Researcher: The target is a winged helix-turn-helix domain-containing protein from Haloarchaeobius, possibly just one domain of it. The binder is an antibody Fv, numbered sequentially along each chain.

Target: MSAHQSFDPPLTQALAYPARVAILGILVERHDERLGASEVATEADLSPSTFHDHRDALIGLGLMEKHDGEGYPSYSLADTEQTAILRELNTVLSRLYAEQEDFSASVEEFVE

Starting design: VH: DVQLQESGPSLVKPSQTLSLTCSVTGDSITSGSWSWIRKFPGNRLEYMGYVSKSGKTYYNPSLKSRISITRDTSKNQYYLDLNSVTTEDTATYYCANGDLDYWGQGTLVTVSA VL: DIVLTQSPATLSVTPGNSVSLSCRASQSVYDYLHWYQQKSHESPRLLIKYVTESMSGIPSRFRGRGRGTRFRLSINSVETEDFGMYFCQQVMTPHSTFGGGTKLEIK

Structure prediction before any mutation:
């Protein structure tokens, strides 16, 4: 099955993979940490194989960074313009979801 | 430019503790991770373990509680202690950085009665 | 433990000819594999990281390839300084292991 094509919108080409979004979700939440491949895969509820299918694309997009130094590689959210935007988006979405919970609770109280 | 140099005894008796020192120059020992590797007669390499930048350690399970890797940041040195040695611990011992792109010269340690 | 099996154990070659050394892993290590050279009475020298990433100063005649469980190191037009031992190493986890090595010697 063909993946997304060069004619797709940029967001589709980059992010129309549930696995990539799951990986990025972990990396955004733990943006100041360096994690092994196994740890990222486990937390994203992915197989190690699935993580590795998407690793190079995420690095090439400037979304994930590989680190040496410990004798085995670790990964983090990259420090790029695009990841700064992702972190801001995550903050906005977190606020939006909190507002949705507040609205739902208020509606239940009002109906009662 | 990082340089590493092993020092310690070349002969150790069975049941004793093998203790080696690695002196690091050209970089601070706290800025990286540091490893011990040994090469047995017959050219078999074994990764023994490391001490990380933060001071945490990893040890090869085959060495279990016999191995200890420590460091002294004031001397810019790190150490290998291998307890209860046998003749099977006879090897050339190397110190190296975490990514193994800088190695010491190696020191042959013979364990013999 | 992830076992790395290198073959052949010894490879005899006339300078100028090309060779290919094999490293096979007991399970997938993806691209987490390094190659080292060790000449007589010297320390190991890291040649190639992560299958294909040549270290600075390594001649272009050294080339790695492979993924998963099968890896090869090619040496085009072997030179006299190339003789010695070659080791592969997997670095997928902190529990790193080395292959048994291939001795490259003059024919």
């Amino acid at each position: 099955m063909s993946a997304h094509q060069s004619f797709d919108p940029p967001l589709t080409q980059a992010l129309a993979y549930p696995a990539r979004v799951a990986i990025l979700g972990i990396l955004v939440e733990r943006h100041d940490e360096r994690l092994g491949a196994s740890e990222v895969a486990t937390e994203a509820d992915l197989s190690p194989s699935t993580f590795h299918d998407h690793r190079d694309a995420l690095i090439g997009l400037g979304l994930m960074e590989k680190h040496d130094g410990e004798g085995y590689p670790s990964y983090s959210l990259a420090d790029t313009e695009q990841t700064a935007i992702l972190r801001e988006l995550n903050t906005v979405l977190s606020r939006l979801y909190a507002e949705q919970e507040d609205f739902s609770a208020s509606v239940e109280e009002f109906v009662e | 430019d990082v340089q590493l140099q092993e020092s310690g005894p070349s002969l150790v008796k069975p049941s004793q503790t093998l203790s080696l020192t690695c002196s690091v120059t050209g970089d601070s020992i706290t800025s990286g991770s540091w490893s011990w590797i040994r090469k047995f007669p017959g050219n078999r390499l074994e990764y023994m373990g490391y001490v990380s930048k933060s001071g945490k350690t990893y040890y090869n399970p085959s060495l279990k509680s016999r191995i200890s890797i420590t460091r002294d940041t004031s001397k810019n040195q790190y150490y290998l202690d291998l307890n209860s040695v046998t003749t099977e611990d006879t090897a050339t011992y190397y110190c190296a950085n975490g990514d193994l792109d800088y190695w010491g010269q190696g020191t042959l340690v013979t364990v013999s009665a | 433990d992830i076992v790395l099996t290198q073959s052949p154990a010894t490879l005899s070659v006339t300078p100028g000819n090309s060779v290919s050394l094999s490293c096979r892993a007991s399970q997938s290590v993806y691209d987490y594999l390094h190659w080292y050279q060790q000449k007589s009475h010297e320390s190991p020298r890291l040649l190639i990281k992560y299958v294909t990433e040549s270290m600075s100063g390594i001649p272009s005649r050294f080339r790695g390839r492979g993924r998963g469980t099968r890896f090869r190191l090619s040496i085009n037009s072997v030179e006299t300084e190339d003789f010695g031992m070659y080791f592969c190493q997997q670095v997928m986890t902190p529990h790193s292991t080395f292959g048994g090595g291939t001795k490259l010697e003059i024919k």

Where does it sit?

Modeller: The light chain meets the target's helical residues Pro48, Ser49, His52 and Arg55 and strand residues Lys66 and Tyr75. Both chains contact the target loop from Asp68 to Pro73. All structures and outcomes here are computed predictions, not measurements.

Researcher: Characterise the effect of heavy p.Ser52Arg on binding.

Modeller: Predicted binding suffers badly. This CDR-H2 serine only grazes target Glu70. Arginine might seem a natural partner for glutamate, but the variant has no reliable pose, so contacts cannot explain the loss.

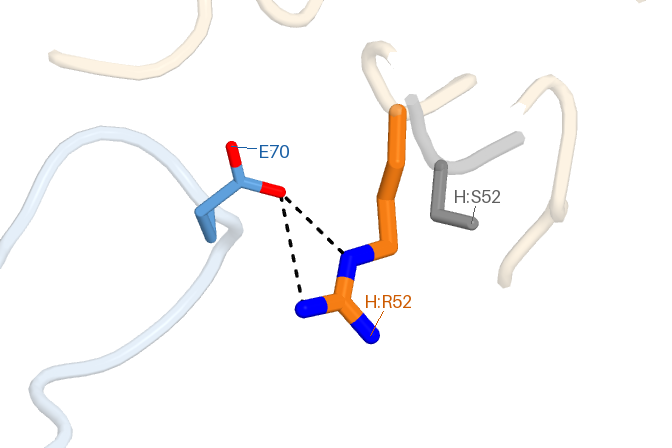
Heavy p.Ser52Arg beside target Glu70, with the old side chain gray, the new one orange and the target blue. These views use one predicted model apiece and draw its polar contacts as dashes; a bond that most other predictions lack is treated as absent in the text.

Researcher: Is the binder improved by heavy p.Ser33Ala?

Modeller: It appears so in the prediction. In CDR-H1, serine hydrogen-bonds to target Glu70 and rests against it; alanine keeps only the packing. Perhaps the hydroxyl's bond does not repay the cost of shedding water. Ala33 is carried forward.

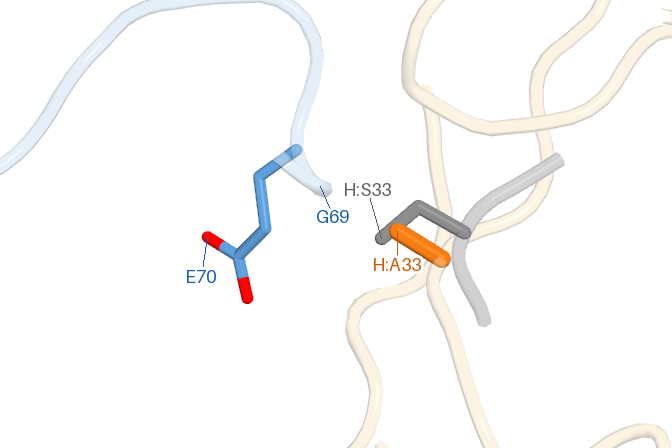
Heavy p.Ser33Ala with target Gly69 and Glu70.

Researcher: Does combining heavy p.Tyr50Ile and light p.Thr93Asp weaken the hold?

Modeller: No, the modelled hold becomes firmer. In CDR-H2, isoleucine gives up tyrosine's hydrogen bond to target Glu70 and its contact with Tyr72, but still lies against Glu70. The backbone of heavy Lys53 gains a hydrogen bond to that glutamate. Light position 93, in CDR-L3, just brushes target Tyr72 before and after. Both mutations stay, though neither can be credited alone.

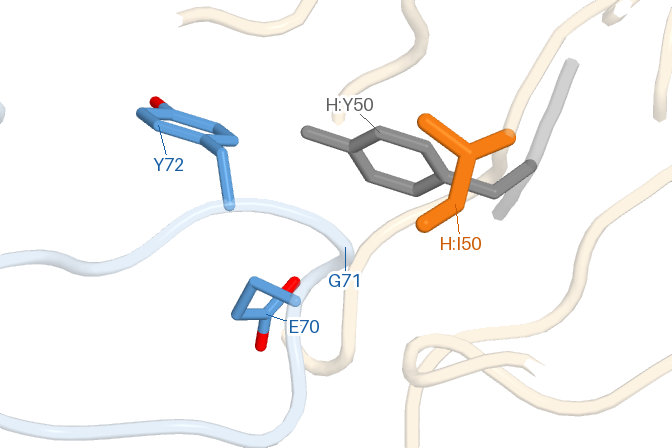
Heavy p.Tyr50Ile with target Glu70, Gly71 and Tyr72.

Researcher: What happens to binding with heavy p.Asp99Ser?

Modeller: It is predicted to go down. This CDR-H3 aspartate sits near the like charge of target Asp68, yet packs against Asp68 and Gly69 and hydrogen-bonds to the Gly69 backbone. Serine hardly reaches Gly69, and light Tyr50 loses its hydrogen bond to target Asp68. Those losses may outweigh any relief from repulsion.

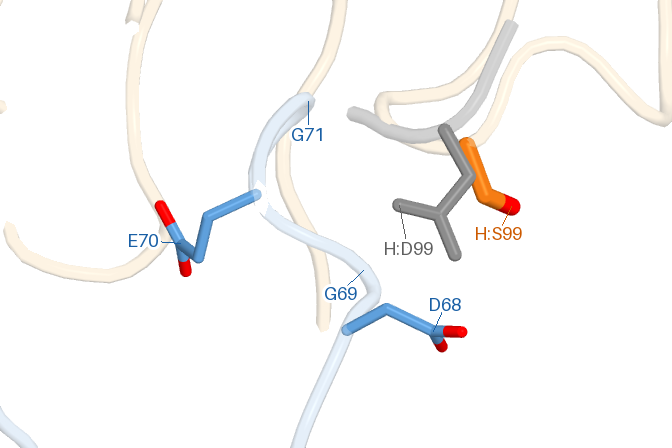
Heavy p.Asp99Ser with target Asp68 through Gly71.

Researcher: Is light p.Tyr32Lys an improvement over the best design so far?

Modeller: No, it is predicted to be a large step backward. This CDR-L1 tyrosine hydrogen-bonds to target His52, Arg55 and Tyr75 and packs against His52 and Pro73. With lysine, no dependable pose emerges. A flexible, positive side chain near Arg55 is plausibly a poor substitute for that ring and hydroxyl.

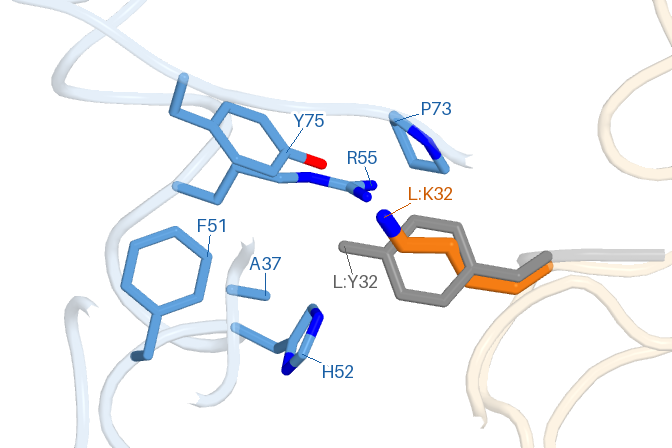
Light p.Tyr32Lys, laid onto the earlier design's pose, with target Ala37, Phe51, His52, Arg55, Pro73 and Tyr75.

Researcher: Characterise the effect of light p.Pro94Leu.

Modeller: Computed binding suffers. Both side chains pack from CDR-L3 against target Tyr72, but heavy Lys53 loses its backbone hydrogen bond to target Glu70. The larger leucine may nudge the target loop out of position.

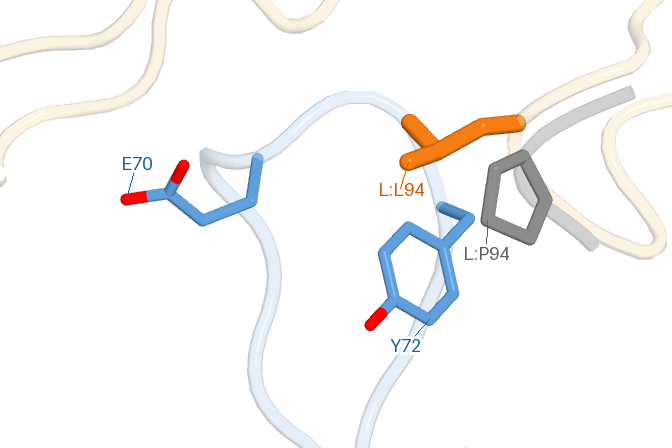
Light p.Pro94Leu with target Glu70 and Tyr72.

Researcher: Is the binder improved by heavy p.Asp99Asn?

Modeller: It appears not; predicted binding worsens. Asparagine removes the like charge beside target Asp68 while keeping the packing against Asp68 and Gly69 and the bond to the Gly69 backbone. The contacts leave this result unexplained.

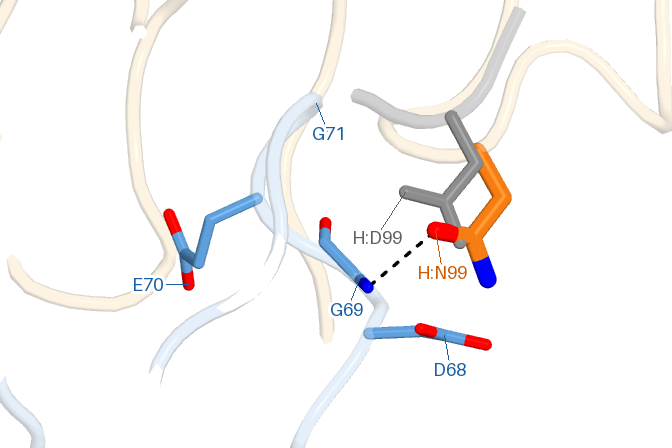
Heavy p.Asp99Asn with target Asp68 through Gly71.

Researcher: Do heavy p.Ala33Tyr and light p.Met92Phe together reduce the hold?

Modeller: Yes, the expected hold is greatly reduced. Heavy Ala33 lies against target Glu70, while light Met92 in CDR-L3 skims target Tyr72. With both aromatics in place, the antibody cannot be positioned reliably. Crowding is possible, but either mutation could be responsible.

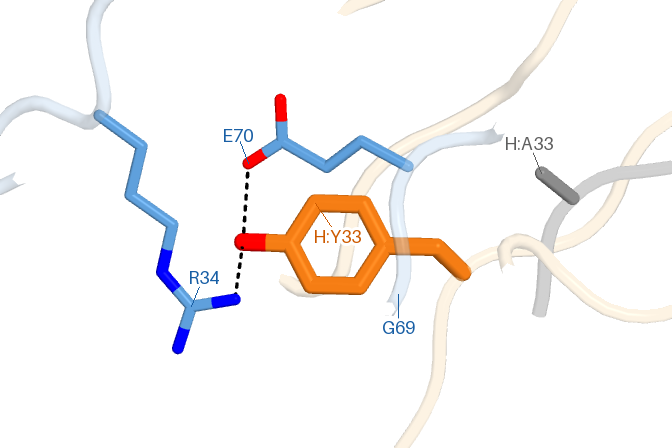
Heavy p.Ala33Tyr with target Arg34, Gly69 and Glu70.

Researcher: What happens with heavy p.Asp99Tyr plus light p.Pro94Met?

Modeller: Predicted binding falls sharply. Tyrosine still contacts target Asp68 and Gly69 but lacks aspartate's bond to the Gly69 backbone. Methionine, like proline, meets target Tyr72. The missing bond and added bulk may both matter; this step cannot separate them.

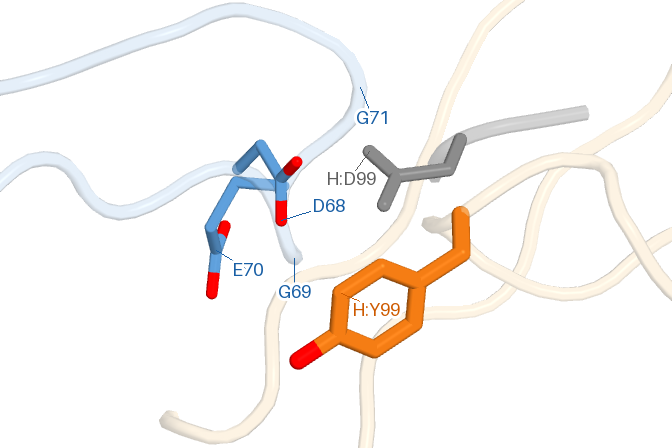
Heavy p.Asp99Tyr with target Asp68 through Gly71.

Researcher: Does light p.Asp93Lys improve on the best design so far?

Modeller: No, it is a major setback in the prediction. Aspartate has only a glancing contact with target Tyr72, yet reversing its charge leaves no trustworthy pose. So faint a contact does not account for the effect.

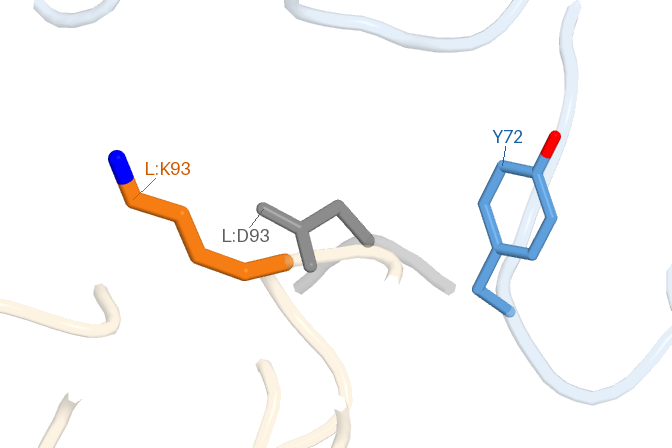
Light p.Asp93Lys, laid onto the earlier design's pose, with target Tyr72.

Researcher: Characterise heavy p.Gly98Leu together with light p.Tyr32Thr.

Modeller: Modelled binding suffers severely. Heavy Gly98 in CDR-H3 makes a backbone-to-backbone hydrogen bond with target Gly71, and light Tyr32 links target His52, Arg55 and Tyr75. The variant has no reliable placement. Leucine might obstruct the close backbone approach, and threonine is probably too short to replace tyrosine, but neither effect is isolated.

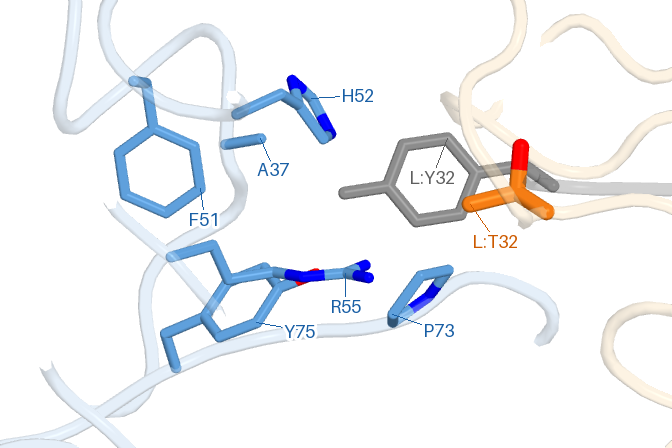
Light p.Tyr32Thr with target Ala37, Phe51, His52, Arg55, Pro73 and Tyr75.

Researcher: Is the binder improved by heavy p.Ser52Phe?

Modeller: The prediction says so. Where serine scarcely meets target Glu70, phenylalanine packs against both Glu70 and Tyr72, and heavy Asp99 gains a hydrogen bond to the Glu70 backbone. Given the arginine result, a flat, nonpolar surface seems to count here more than size alone. Phe52 is kept.

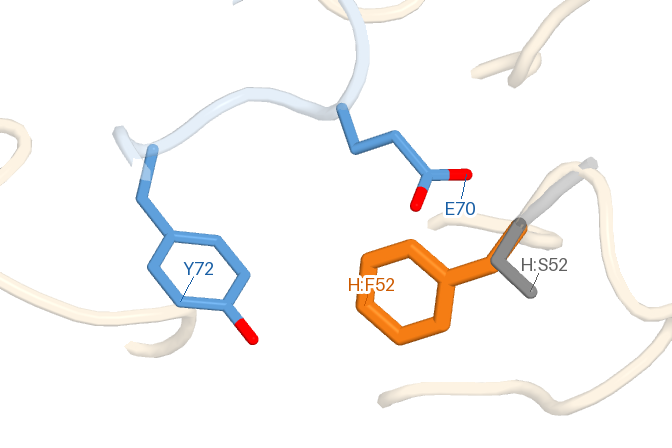
Heavy p.Ser52Phe with target Glu70 and Tyr72.

Researcher: Does light p.Pro94Ala loosen the hold?

Modeller: No, the predicted hold is about the same. Alanine keeps the contact with target Tyr72, and light Val91 now joins it. A compact side chain seems sufficient, but without a clear gain, proline stays.

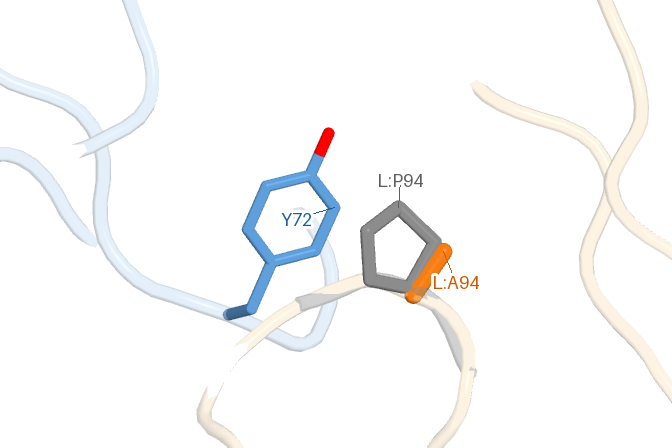
Light p.Pro94Ala with target Tyr72.

Researcher: What happens with light p.Tyr30Arg and light p.Tyr32Phe?

Modeller: Binding is predicted to drop steeply. Light Tyr30 in CDR-L1 covers target Pro48, Ser49 and His52 and hydrogen-bonds to the Ser49 backbone. Arginine replaces that ring with a charge, while phenylalanine removes the hydrogen-bonding hydroxyl of light Tyr32. No credible pose results, and either mutation might be the cause.

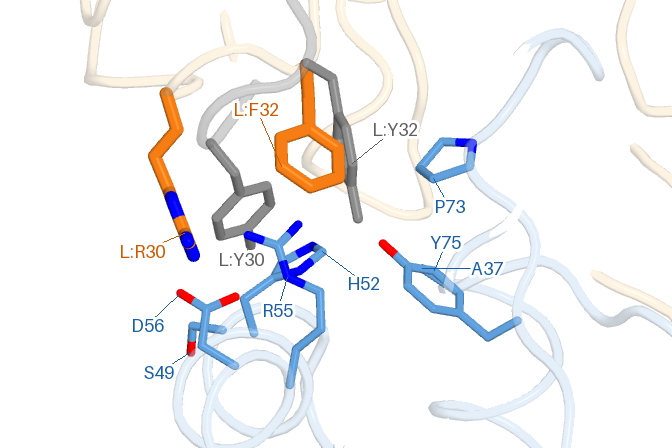
Light p.Tyr30Arg and p.Tyr32Phe with target Ala37, Ser49, His52, Arg55, Asp56, Pro73 and Tyr75.

Researcher: Is light p.Tyr32Trp an improvement over the best design so far?

Modeller: No, it is predicted to be far worse. Tryptophan packs against target Ala37 and Pro73 but loses the His52 packing and the hydrogen bonds to His52, Arg55 and Tyr75. Light Arg67 no longer sits near the like charge of target Arg55, which evidently does not compensate. An aromatic ring alone seems insufficient here.

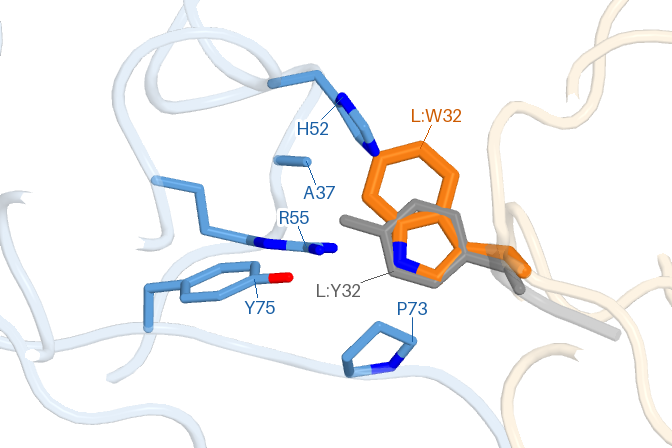
Light p.Tyr32Trp with target Ala37, His52, Arg55, Pro73 and Tyr75.

Researcher: Which design is best overall?

Modeller: The one carrying heavy p.Ser33Ala, p.Tyr50Ile and p.Ser52Phe with light p.Thr93Asp. Its interface is confidently modelled, and its predicted binding is far better than the start's.

Final design: VH: DVQLQESGPSLVKPSQTLSLTCSVTGDSITSGAWSWIRKFPGNRLEYMGIVFKSGKTYYNPSLKSRISITRDTSKNQYYLDLNSVTTEDTATYYCANGDLDYWGQGTLVTVSA VL: DIVLTQSPATLSVTPGNSVSLSCRASQSVYDYLHWYQQKSHESPRLLIKYVTESMSGIPSRFRGRGRGTRFRLSINSVETEDFGMYFCQQVMDPHSTFGGGTKLEIK

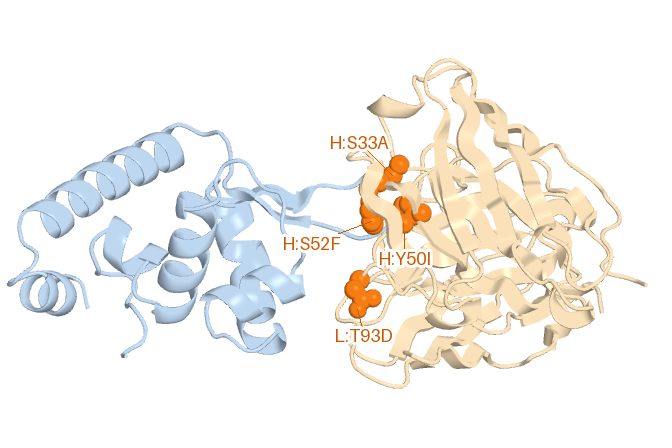
The final complex, with the target pale blue, the binder pale orange and side chains that differ from the start as orange spheres.

Researcher: What does this target want from a binder?

Modeller: The predictions favor nonpolar packing around target Glu70 and Tyr72: small alanine at heavy 33, phenylalanine rather than arginine at heavy 52, and isoleucine at heavy 50, though that arrives paired with light Asp93. Hydrogen bonds to the target loop come from heavy Lys53 and Gly98, through their backbones, and from heavy Asp99, which is preferred to serine or asparagine despite the nearby like charge.

On the light chain, they favor Tyr32, with its ring and hydroxyl, and compact proline or alanine at 94. Tyr30 covers the target helix, Asp31 forms a salt bridge with target Arg55, and Lys49 and Tyr50 engage target Asp68, although none of those four is varied alone. The predictions argue against replacing light Tyr32, enlarging light 94, or putting lysine at light 93.